The starting design was a 67-residue minibinder of two helices, modelled against a bZIP domain-containing protein from Bdelloidea.

Target: MGKRGRKPMKIDSDTQLEKSRESARQCRRRKKLRYEYLEELVADREKAIAKLHEELQRLRSICQHIDQQGVTSDIHQELKQWMEDPETTYSGLHQVADQLYCISSVFSHIYYFLS

Starting binder: SYAKRVIKSVLAGIDALEAVLQAVEDDPDEEHMEENMRTLGMISAGVRGLVKTLLDLAESELAKRAQ

Structure prediction before any mutation:
Amino acid sequence: MGKRGRKPMKIDSDTQLEKSRESARQCRRRKKLRYEYLEELVADREKAIAKLHEELQRLRSICQHIDQQGVTSDIHQELKQWMEDPETTYSGLHQVADQLYCISSVFSHIYYFLS
Amino acid sequence: SYAKRVIKSVLAGIDALEAVLQAVEDDPDEEHMEENMRTLGMISAGVRGLVKTLLDLAESELAKRAQ
Repeated sequence: MGKRGRKPMKIDSDTQLEKSRESARQCRRRKKLRYEYLEELVADREKAIAKLHEELQRLRSICQHIDQQGVTSDIHQELKQWMEDPETTYSGLHQVADQLYCISSVFSHIYYFLS
Repeated sequence: SYAKRVIKSVLAGIDALEAVLQAVEDDPDEEHMEENMRTLGMISAGVRGLVKTLLDLAESELAKRAQ
């Protein structure tokens, strides 16, 4: 305090160092936020892909059952539910595909900027 | 039989959809992404039509048994 207080350039140098450290912290914070956003996009893409695989696996199982054992009332109801259920039906595949496309496009741009 | 052929076609459509999904997972290329999404949409629409046919066949079979 005493020795350093009489040199304004030394005080200005300490102030410059503090500003430099704050700038570095803000840079690291922005980079962390971008990584967190990218991680969320990747998780959403993986979830959309997994959901689509599940719906196709259910349809495959229904078809195989009919092929091997013929039509029963239970399997007919499963096929009808597959076709009509908004979350697990084919009618939802376009929404999942659109989400997958949108997520992948944004991911390509964000990942490129982070690399 | 006709029903067996419809089932085979649905299974082939599922295989094609899974192949396109694999291409999407393996390729972040924007040019291929647009083509892959278009192909996914076309095959999905075809599978939907076949599933509708299969559903109609199943309903007809069950109705015959009730007679």

The binder's first helix lay along target Ile49 to Asp67, pairing hydrophobic packing with salt bridges to Arg60 and Asp67. Its second helix covered target Val71, His76, Leu79 and Met83 and reached toward Leu100. All structures and binding effects here were computed and would need checking by experiment. Each mutant was built on the best design so far, the incumbent, and compared with it. Edited residues are the binder's; the residues they touch are the target's.

## Mutant 1

Glutamate 25 to lysine came with leucine 54 to asparagine. Glu25 had touched target Ile49 and hydrogen-bonded to His53, while Leu54 rested on Leu79. Bearing these substitutions, the binder was predicted to bind far less strongly. No reliable pose emerged. Reversing a charge or making a hydrophobic contact polar could each have been responsible.

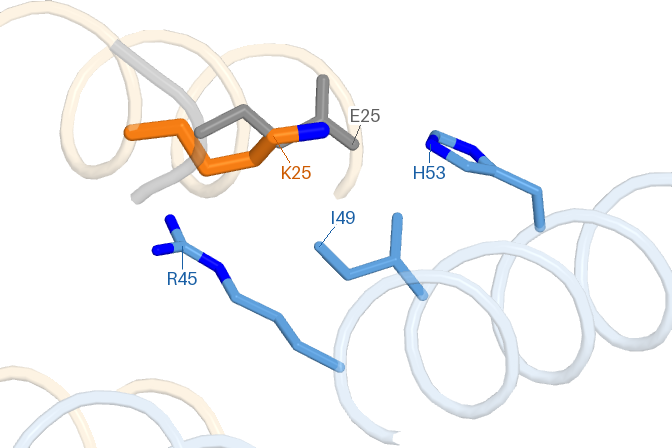
Glutamate 25 to lysine, overlaid on the earlier pose near target Arg45, Ile49 and His53, with old side chains gray, new ones orange and target residues blue. Each close-up shows one of several predicted models, with close polar atoms joined by dashes; the discussion ignores those that don't recur across predictions.

## Mutant 2

The edits were leucine 21 to proline, leucine 40 to tyrosine and valine 51 to leucine. Leu21 had contacted target Leu52 and His53; Leu40, Leu52 and Ala97; and Val51, Leu59, Leu79, Trp82 and Met83. The combination was expected to weaken binding greatly. Its placement was uncertain. Proline may have disrupted the first helix, though crowding by the larger residues was also possible.

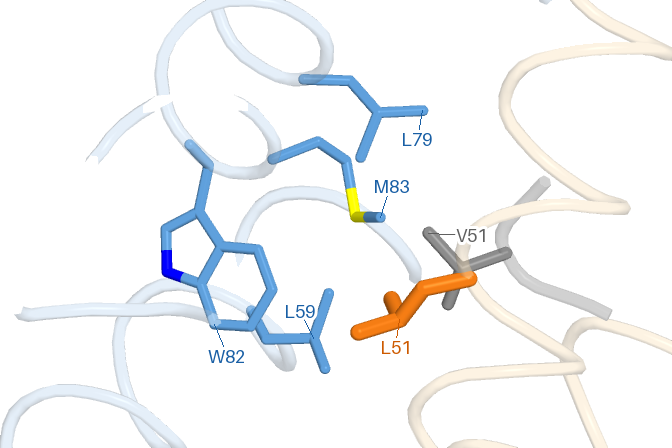
Valine 51 to leucine, with target Leu59, Leu79, Trp82 and Met83.

## Mutant 3

This combined proline 28 to threonine, arginine 48 to tryptophan and glutamate 59 to glutamine. Pro28 had lacked a steady partner, Arg48 lay against target Met83 and Tyr90, and Glu59 hydrogen-bonded to His76. When introduced, the edits severely impaired predicted binding. The binder docked differently, with Trp48 on target Ala97, Thr28 grazing Tyr35 and Gln59 free. Losing both charged residues may have unsettled the second helix's placement.

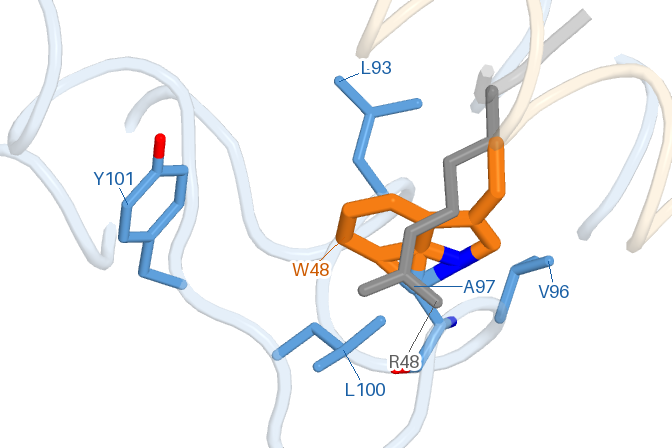
Arginine 48 to tryptophan, with target Leu93, Val96, Ala97, Leu100 and Tyr101.

## Mutant 4

Glutamate 25 to lysine returned, with leucine 40 to phenylalanine and leucine 55 to lysine. The old residues had touched target Ile49 and His53, Leu52 and Ala97, and Leu79 and Lys80, respectively. After these edits, computed affinity was far lower. In a different pose, Lys25 paired with target Glu46, Lys55 with Glu55, and Phe40 met Arg45 and Ile49. The new salt bridges apparently could not replace the original packing.

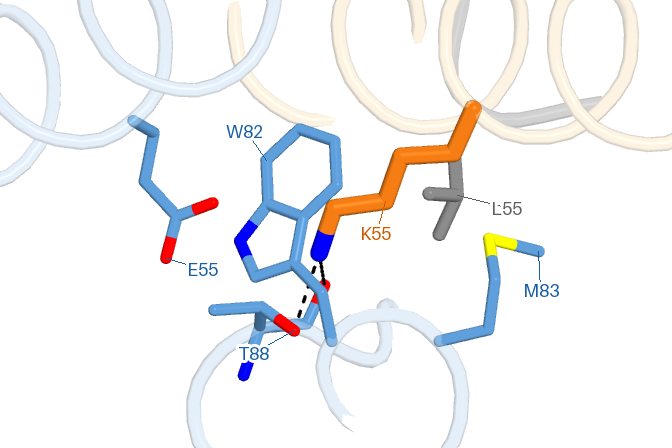
Leucine 55 to lysine, with target Glu55, Trp82, Met83 and Thr88.

## Mutant 5

Leucine 40 to isoleucine accompanied lysine 52 to tryptophan. Leu40 had sat against target Leu52 and Ala97, and Lys52 only brushed Met83. With these edits, engagement was predicted to be roughly preserved. Trp52 settled on target Met83, but Ile40 merely skimmed Leu52 and Leu93, and binder Glu59 lost its hydrogen bond. Gains and losses may have cancelled.

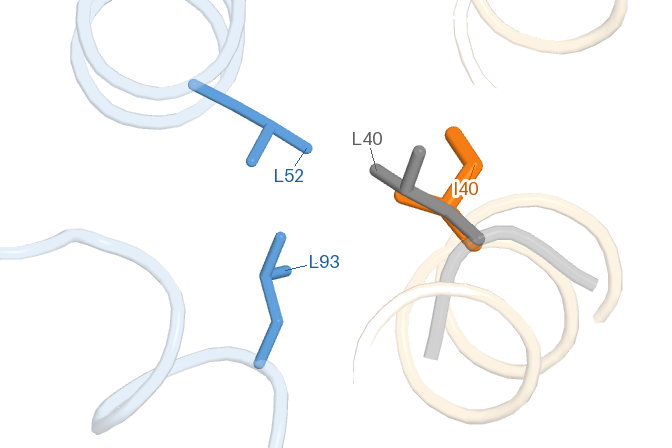
Leucine 40 to isoleucine, with target Leu52 and Leu93.

## Mutant 6

The edits were glutamate 18 to valine, glycine 41 to tyrosine and isoleucine 43 to tryptophan. Only Glu18 had held a steady contact, a salt bridge to target Arg60. Bearing all three, the binder had about the same predicted strength. The pose shifted, Tyr41 reached target Tyr90 and Leu93, and Trp43 found no partner. Val18 could not form the salt bridge, which seemed dispensable here.

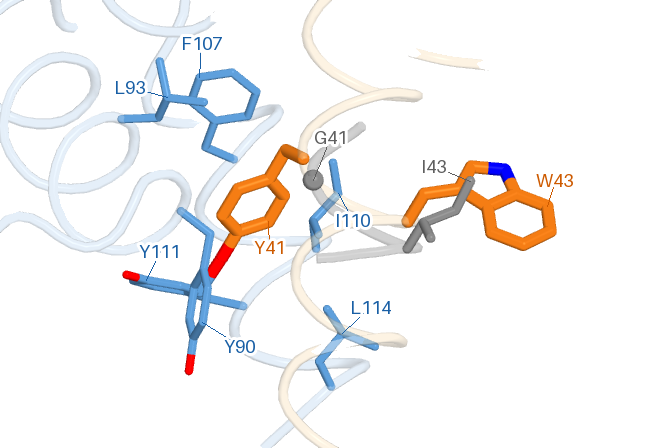
Glycine 41 to tyrosine and isoleucine 43 to tryptophan, with target Tyr90, Leu93, Phe107, Ile110, Tyr111 and Leu114.

## Mutant 7

Isoleucine 7 to leucine joined glutamate 30 to alanine and glutamate 59 to lysine. Ile7 had touched target Cys63, Ile66 and Asp67, Glu30 nothing steadily, and Glu59 His76. The set was expected to weaken binding sharply. Without a dependable pose, contacts offered no explanation, although the charge reversal was the most drastic edit.

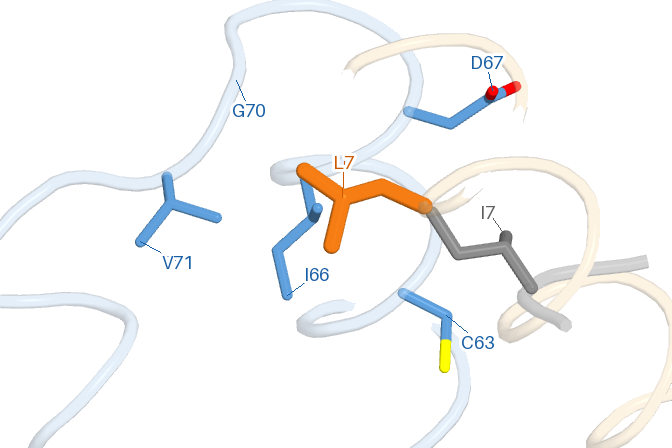
Isoleucine 7 to leucine, overlaid on the earlier pose near target Cys63, Ile66, Asp67, Gly70 and Val71.

## Mutant 8

Glutamate 30 to alanine came with leucine 55 to methionine and alanine 58 to methionine. Glu30 had been free, Leu55 touched target Leu79 and Lys80, and Ala58 touched Val71. When introduced, the edits had little effect on modelled binding. Met55 added target His76 and Met83, while Met58 added Ile66, Ile75 and His76. The flexible chains seemed to fit without benefit, and binder Glu59 lost its hydrogen bond.

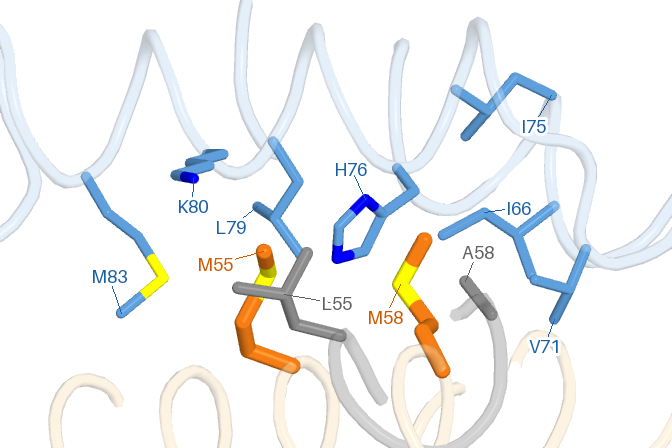
Leucine 55 and alanine 58 to methionine, with target Ile66, Val71, Ile75, His76, Leu79, Lys80 and Met83.

## Mutant 9

Isoleucine 7 to leucine was combined with methionine 37 to isoleucine and lysine 52 to methionine. Ile7 had contacted target Cys63, Ile66 and Asp67; Met37, Leu100 and Tyr101; and Lys52, faintly, Met83. Afterward, predicted affinity was about the same. Each replacement kept those partners. With Leu7 and Ala30 now both tolerated, Lys59 became the likeliest cause of mutant 7's result.

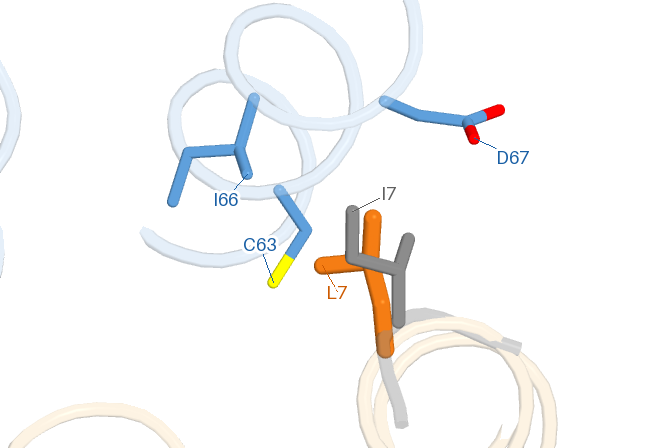
Isoleucine 7 to leucine, with target Cys63, Ile66 and Asp67.

## Mutant 10

The edits were glycine 13 to serine, isoleucine 14 to valine and alanine 45 to glutamate. Only Ile14 had steady partners, target Leu56, Leu59 and Arg60. With these edits, engagement was predicted to be enhanced, and this became the incumbent. Val14 kept those partners, Ser13 grazed Ile110, and Glu45 stayed free. The pose shifted, bringing binder Glu25's backbone into a hydrogen bond with target Arg45. Replacing glycine may have steadied the helix, or valine allowed better seating, but no edit was isolated.

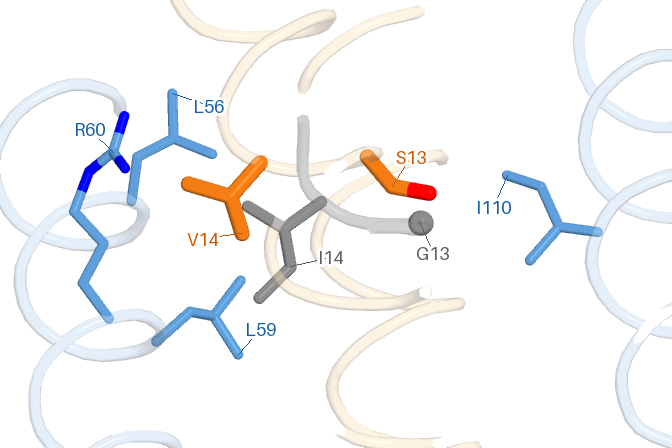
Isoleucine 14 to valine and glycine 13 to serine, with target Leu56, Leu59, Arg60 and Ile110.

## Mutant 11

Glutamate 25 to tyrosine accompanied alanine 58 to glycine. Glu25 had engaged target Arg45, Ile49 and His53, and Ala58 touched Val71 and His76. Bearing this pair, the binder was predicted to bind less strongly. Tyr25 kept only Ile49, and Gly58 hardly reached its partners. Lost hydrogen bonds and a more flexible helix were both plausible costs.

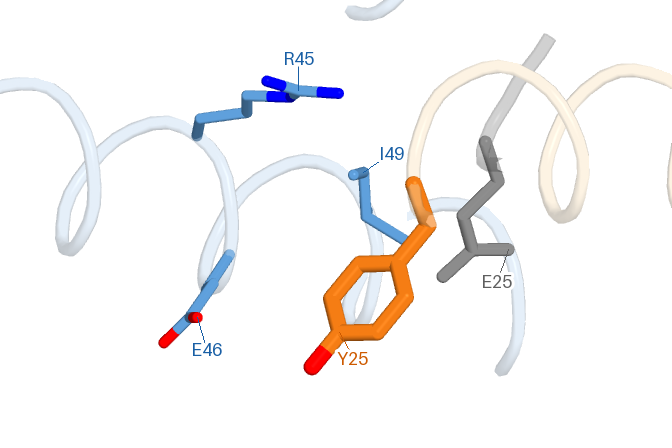
Glutamate 25 to tyrosine, with target Arg45, Glu46 and Ile49.

## Mutant 12

This combined glutamate 34 to aspartate, methionine 42 to alanine and lysine 52 to tyrosine. In the incumbent, Glu34 hydrogen-bonded to target Tyr37, Met42 touched Ile103, and Lys52 touched Met83. The edits were expected to weaken binding. The pose shifted: Asp34 bonded to target Tyr101, Ala42 lost contact, and Tyr52 stayed on Met83. The two shortened side chains seemed likelier causes, since position 52 had already accepted tryptophan.

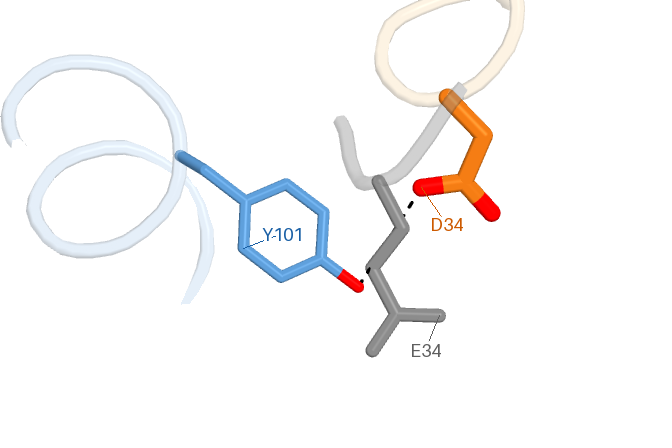
Glutamate 34 to aspartate, with target Tyr101.

## Mutant 13

The edits were leucine 17 to phenylalanine, glutamate 34 to tyrosine and alanine 58 to methionine. Their old partners were target Leu56, Tyr37, and Val71 with His76, respectively. When introduced, they impaired predicted binding. Phe17 added target Leu52 and His53, Tyr34 moved to Ser104, and Met58 spread out as before. The added bulk may have displaced the first helix, where binder Ile7 and Val14 lost packing.

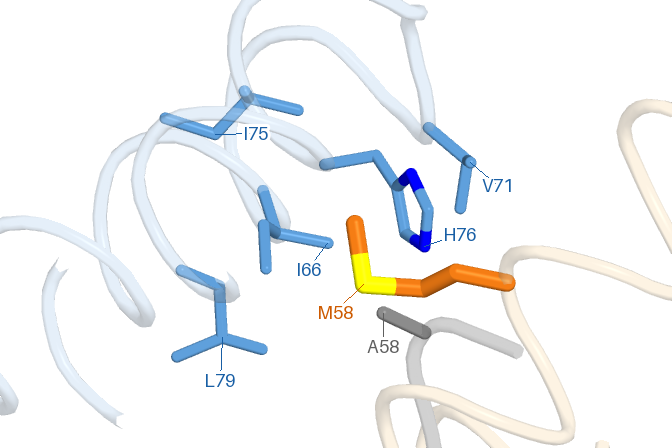
Alanine 58 to methionine, with target Ile66, Val71, Ile75, His76 and Leu79.

## Mutant 14

Isoleucine 7 to proline joined valine 47 to isoleucine and arginine 48 to tyrosine. Ile7 had touched target Cys63 and Ile66, Val47 touched Glu55 and Leu56, and Arg48 hydrogen-bonded to Thr88 and Met83's backbone. After these edits, computed affinity was essentially unchanged. Ile47 kept its partners, and Tyr48 lay on target Met83 and Tyr90. Pro7 lost contact, but a shift let binder Val6 take over, probably compensating.

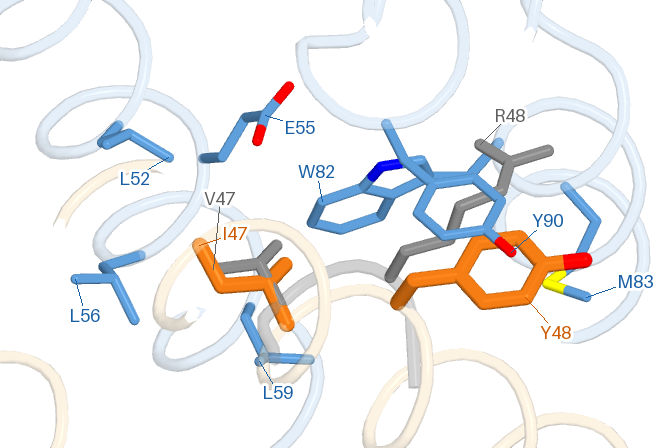
Valine 47 to isoleucine and arginine 48 to tyrosine, with target Leu52, Glu55, Leu56, Leu59, Trp82, Met83 and Tyr90.

## Mutant 15

The edits were valine 10 to asparagine, leucine 21 to methionine and lysine 52 to arginine. Val10 had touched target Cys63; Leu21, Ile49, Leu52 and His53; and Lys52, Met83. With this set, modelled engagement was largely preserved. Asn10 and Arg52 retained their partners, while Met21 traded Ile49 for Leu56, suggesting that a flexible hydrophobic chain served equally well.

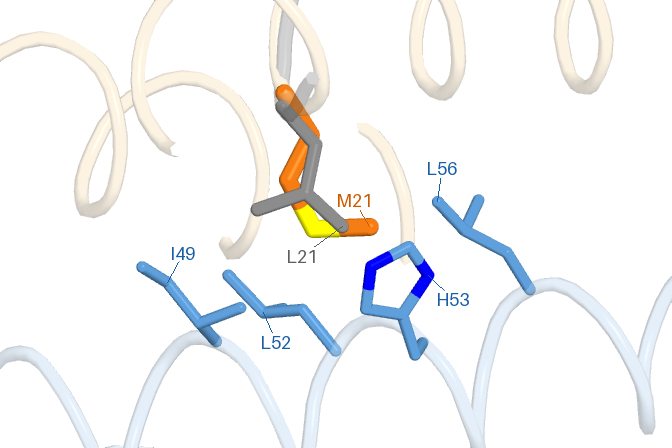
Leucine 21 to methionine, with target Ile49, Leu52, His53 and Leu56.

## Mutant 16

Leucine 54 to valine came with aspartate 56 to proline. Leu54 had contacted target Cys63 and Leu79, while Asp56 had no steady partner. Bearing both, the binder was predicted to bind about as strongly. Val54 kept Leu79, so a smaller hydrophobic residue apparently sufficed. Pro56 stayed off the target, and the contacts did not explain why a helix breaker was tolerated.

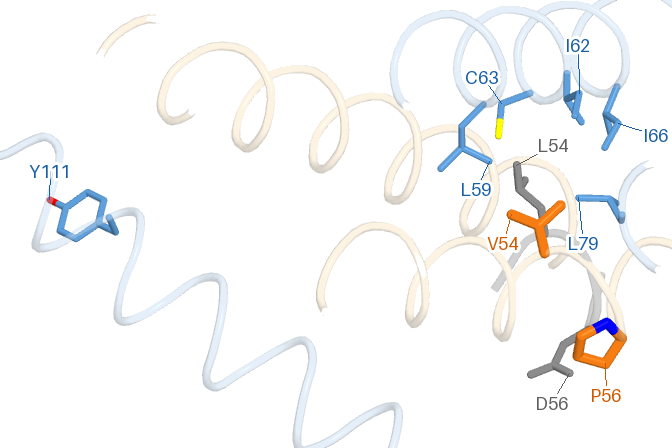
Leucine 54 to valine and aspartate 56 to proline, with target Leu59, Ile62, Cys63, Ile66, Leu79 and Tyr111.

## Mutant 17

Isoleucine 43 to threonine accompanied leucine 54 to glutamine. Ile43 had rested on target Leu52, and Leu54 on Cys63 and Leu79. The pair was expected to weaken binding greatly. The pose shifted and neither polar replacement held a contact. Alongside the asparagine and valine mutants, this suggested that position 54 needed hydrophobic character, though Thr43 may have contributed.

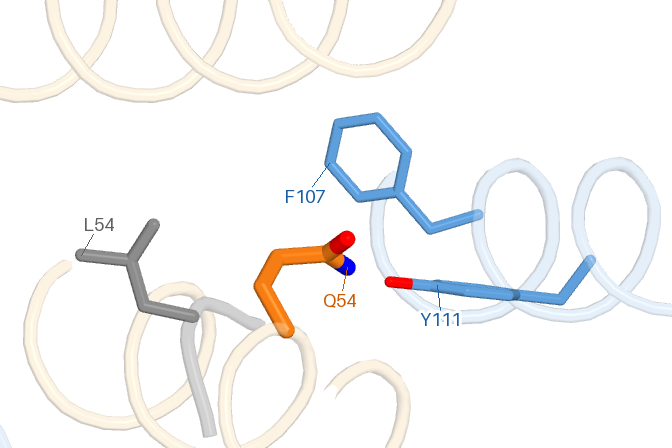
Leucine 54 to glutamine, with target Phe107 and Tyr111.

## Mutant 18

The edits were methionine 37 to arginine and glycine 49 to alanine. Met37 had lain against target Asp44 and Arg45, and Gly49 had no steady contact. When introduced, they improved predicted binding, making this the incumbent. Arg37 packed against target Leu41, with no salt bridge apparent, and Ala49 reached Ile103. Alanine may have filled a small gap while stiffening the helix, but the edits' contributions could not be separated.

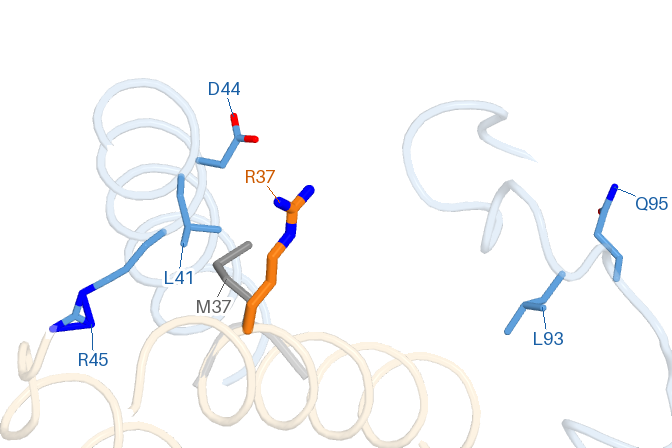
Methionine 37 to arginine, with target Leu41, Asp44, Arg45, Leu93 and Gln95.

## Mutant 19

Glutamate 34 to glutamine came with valine 47 to threonine. Glu34 no longer had a steady partner, while Val47 touched target Glu55 and Leu56. After these edits, predicted affinity was far lower. The pose shifted, Gln34 remained free, and Thr47 only skimmed target Leu59. Since isoleucine had been accepted at 47, a hydroxyl in this packing site was the likelier problem.

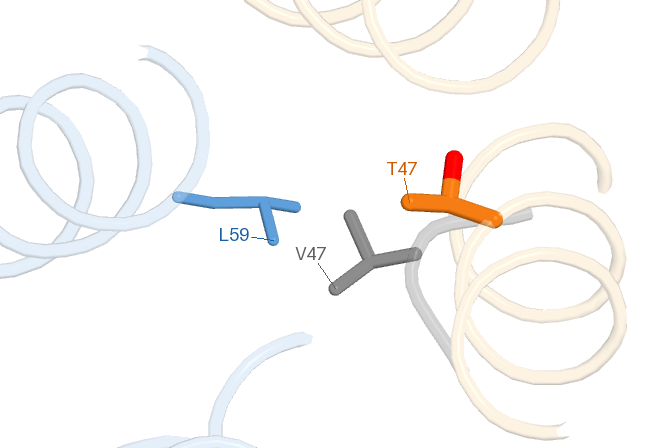
Valine 47 to threonine, with target Leu59.

## What the target favored

The best design was mutant 18, predicted to bind far better than the start, with a confidently modelled interface. It carried Ser13, Val14, Arg37, Glu45 and Ala49.

Final binder: SYAKRVIKSVLASVDALEAVLQAVEDDPDEEHMEENRRTLGMISEGVRALVKTLLDLAESELAKRAQ

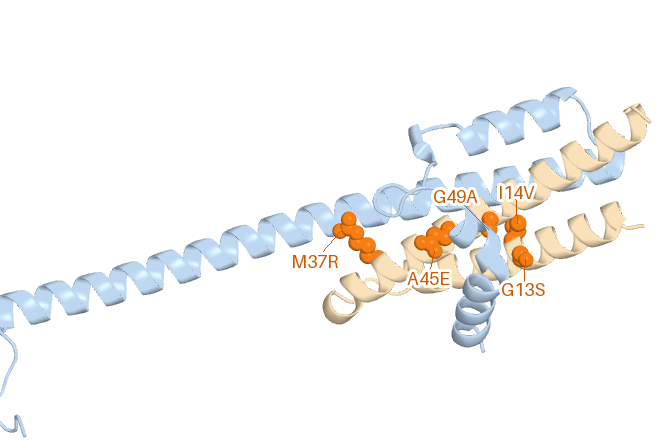
The final complex, with the target pale blue, the binder pale orange and side chains differing from the start as orange spheres.

The predictions favored moderately sized hydrophobic residues along both helices. Binder positions 14, 17, 21, 40, 43 and 47 covered the target's Ile49 to Leu59 stretch, while 51, 54 and 55 covered Leu79, Trp82 and Met83. Small residues replacing glycine at 13 and 49 reached target Phe107 and Ile103. Glutamates at 25 and 59, hydrogen-bonding to target His53 and His76, looked worth keeping, whereas positions 7 and 52 accepted varied side chains.

Because edits always came in groups, the warnings remained inferences. The predictions disfavored polar residues at 47 and 54, lysine at 25, 55 or 59, proline at 21, and aromatics at 17 or 40. Extra bulk brought no predicted gain, even when it added contacts.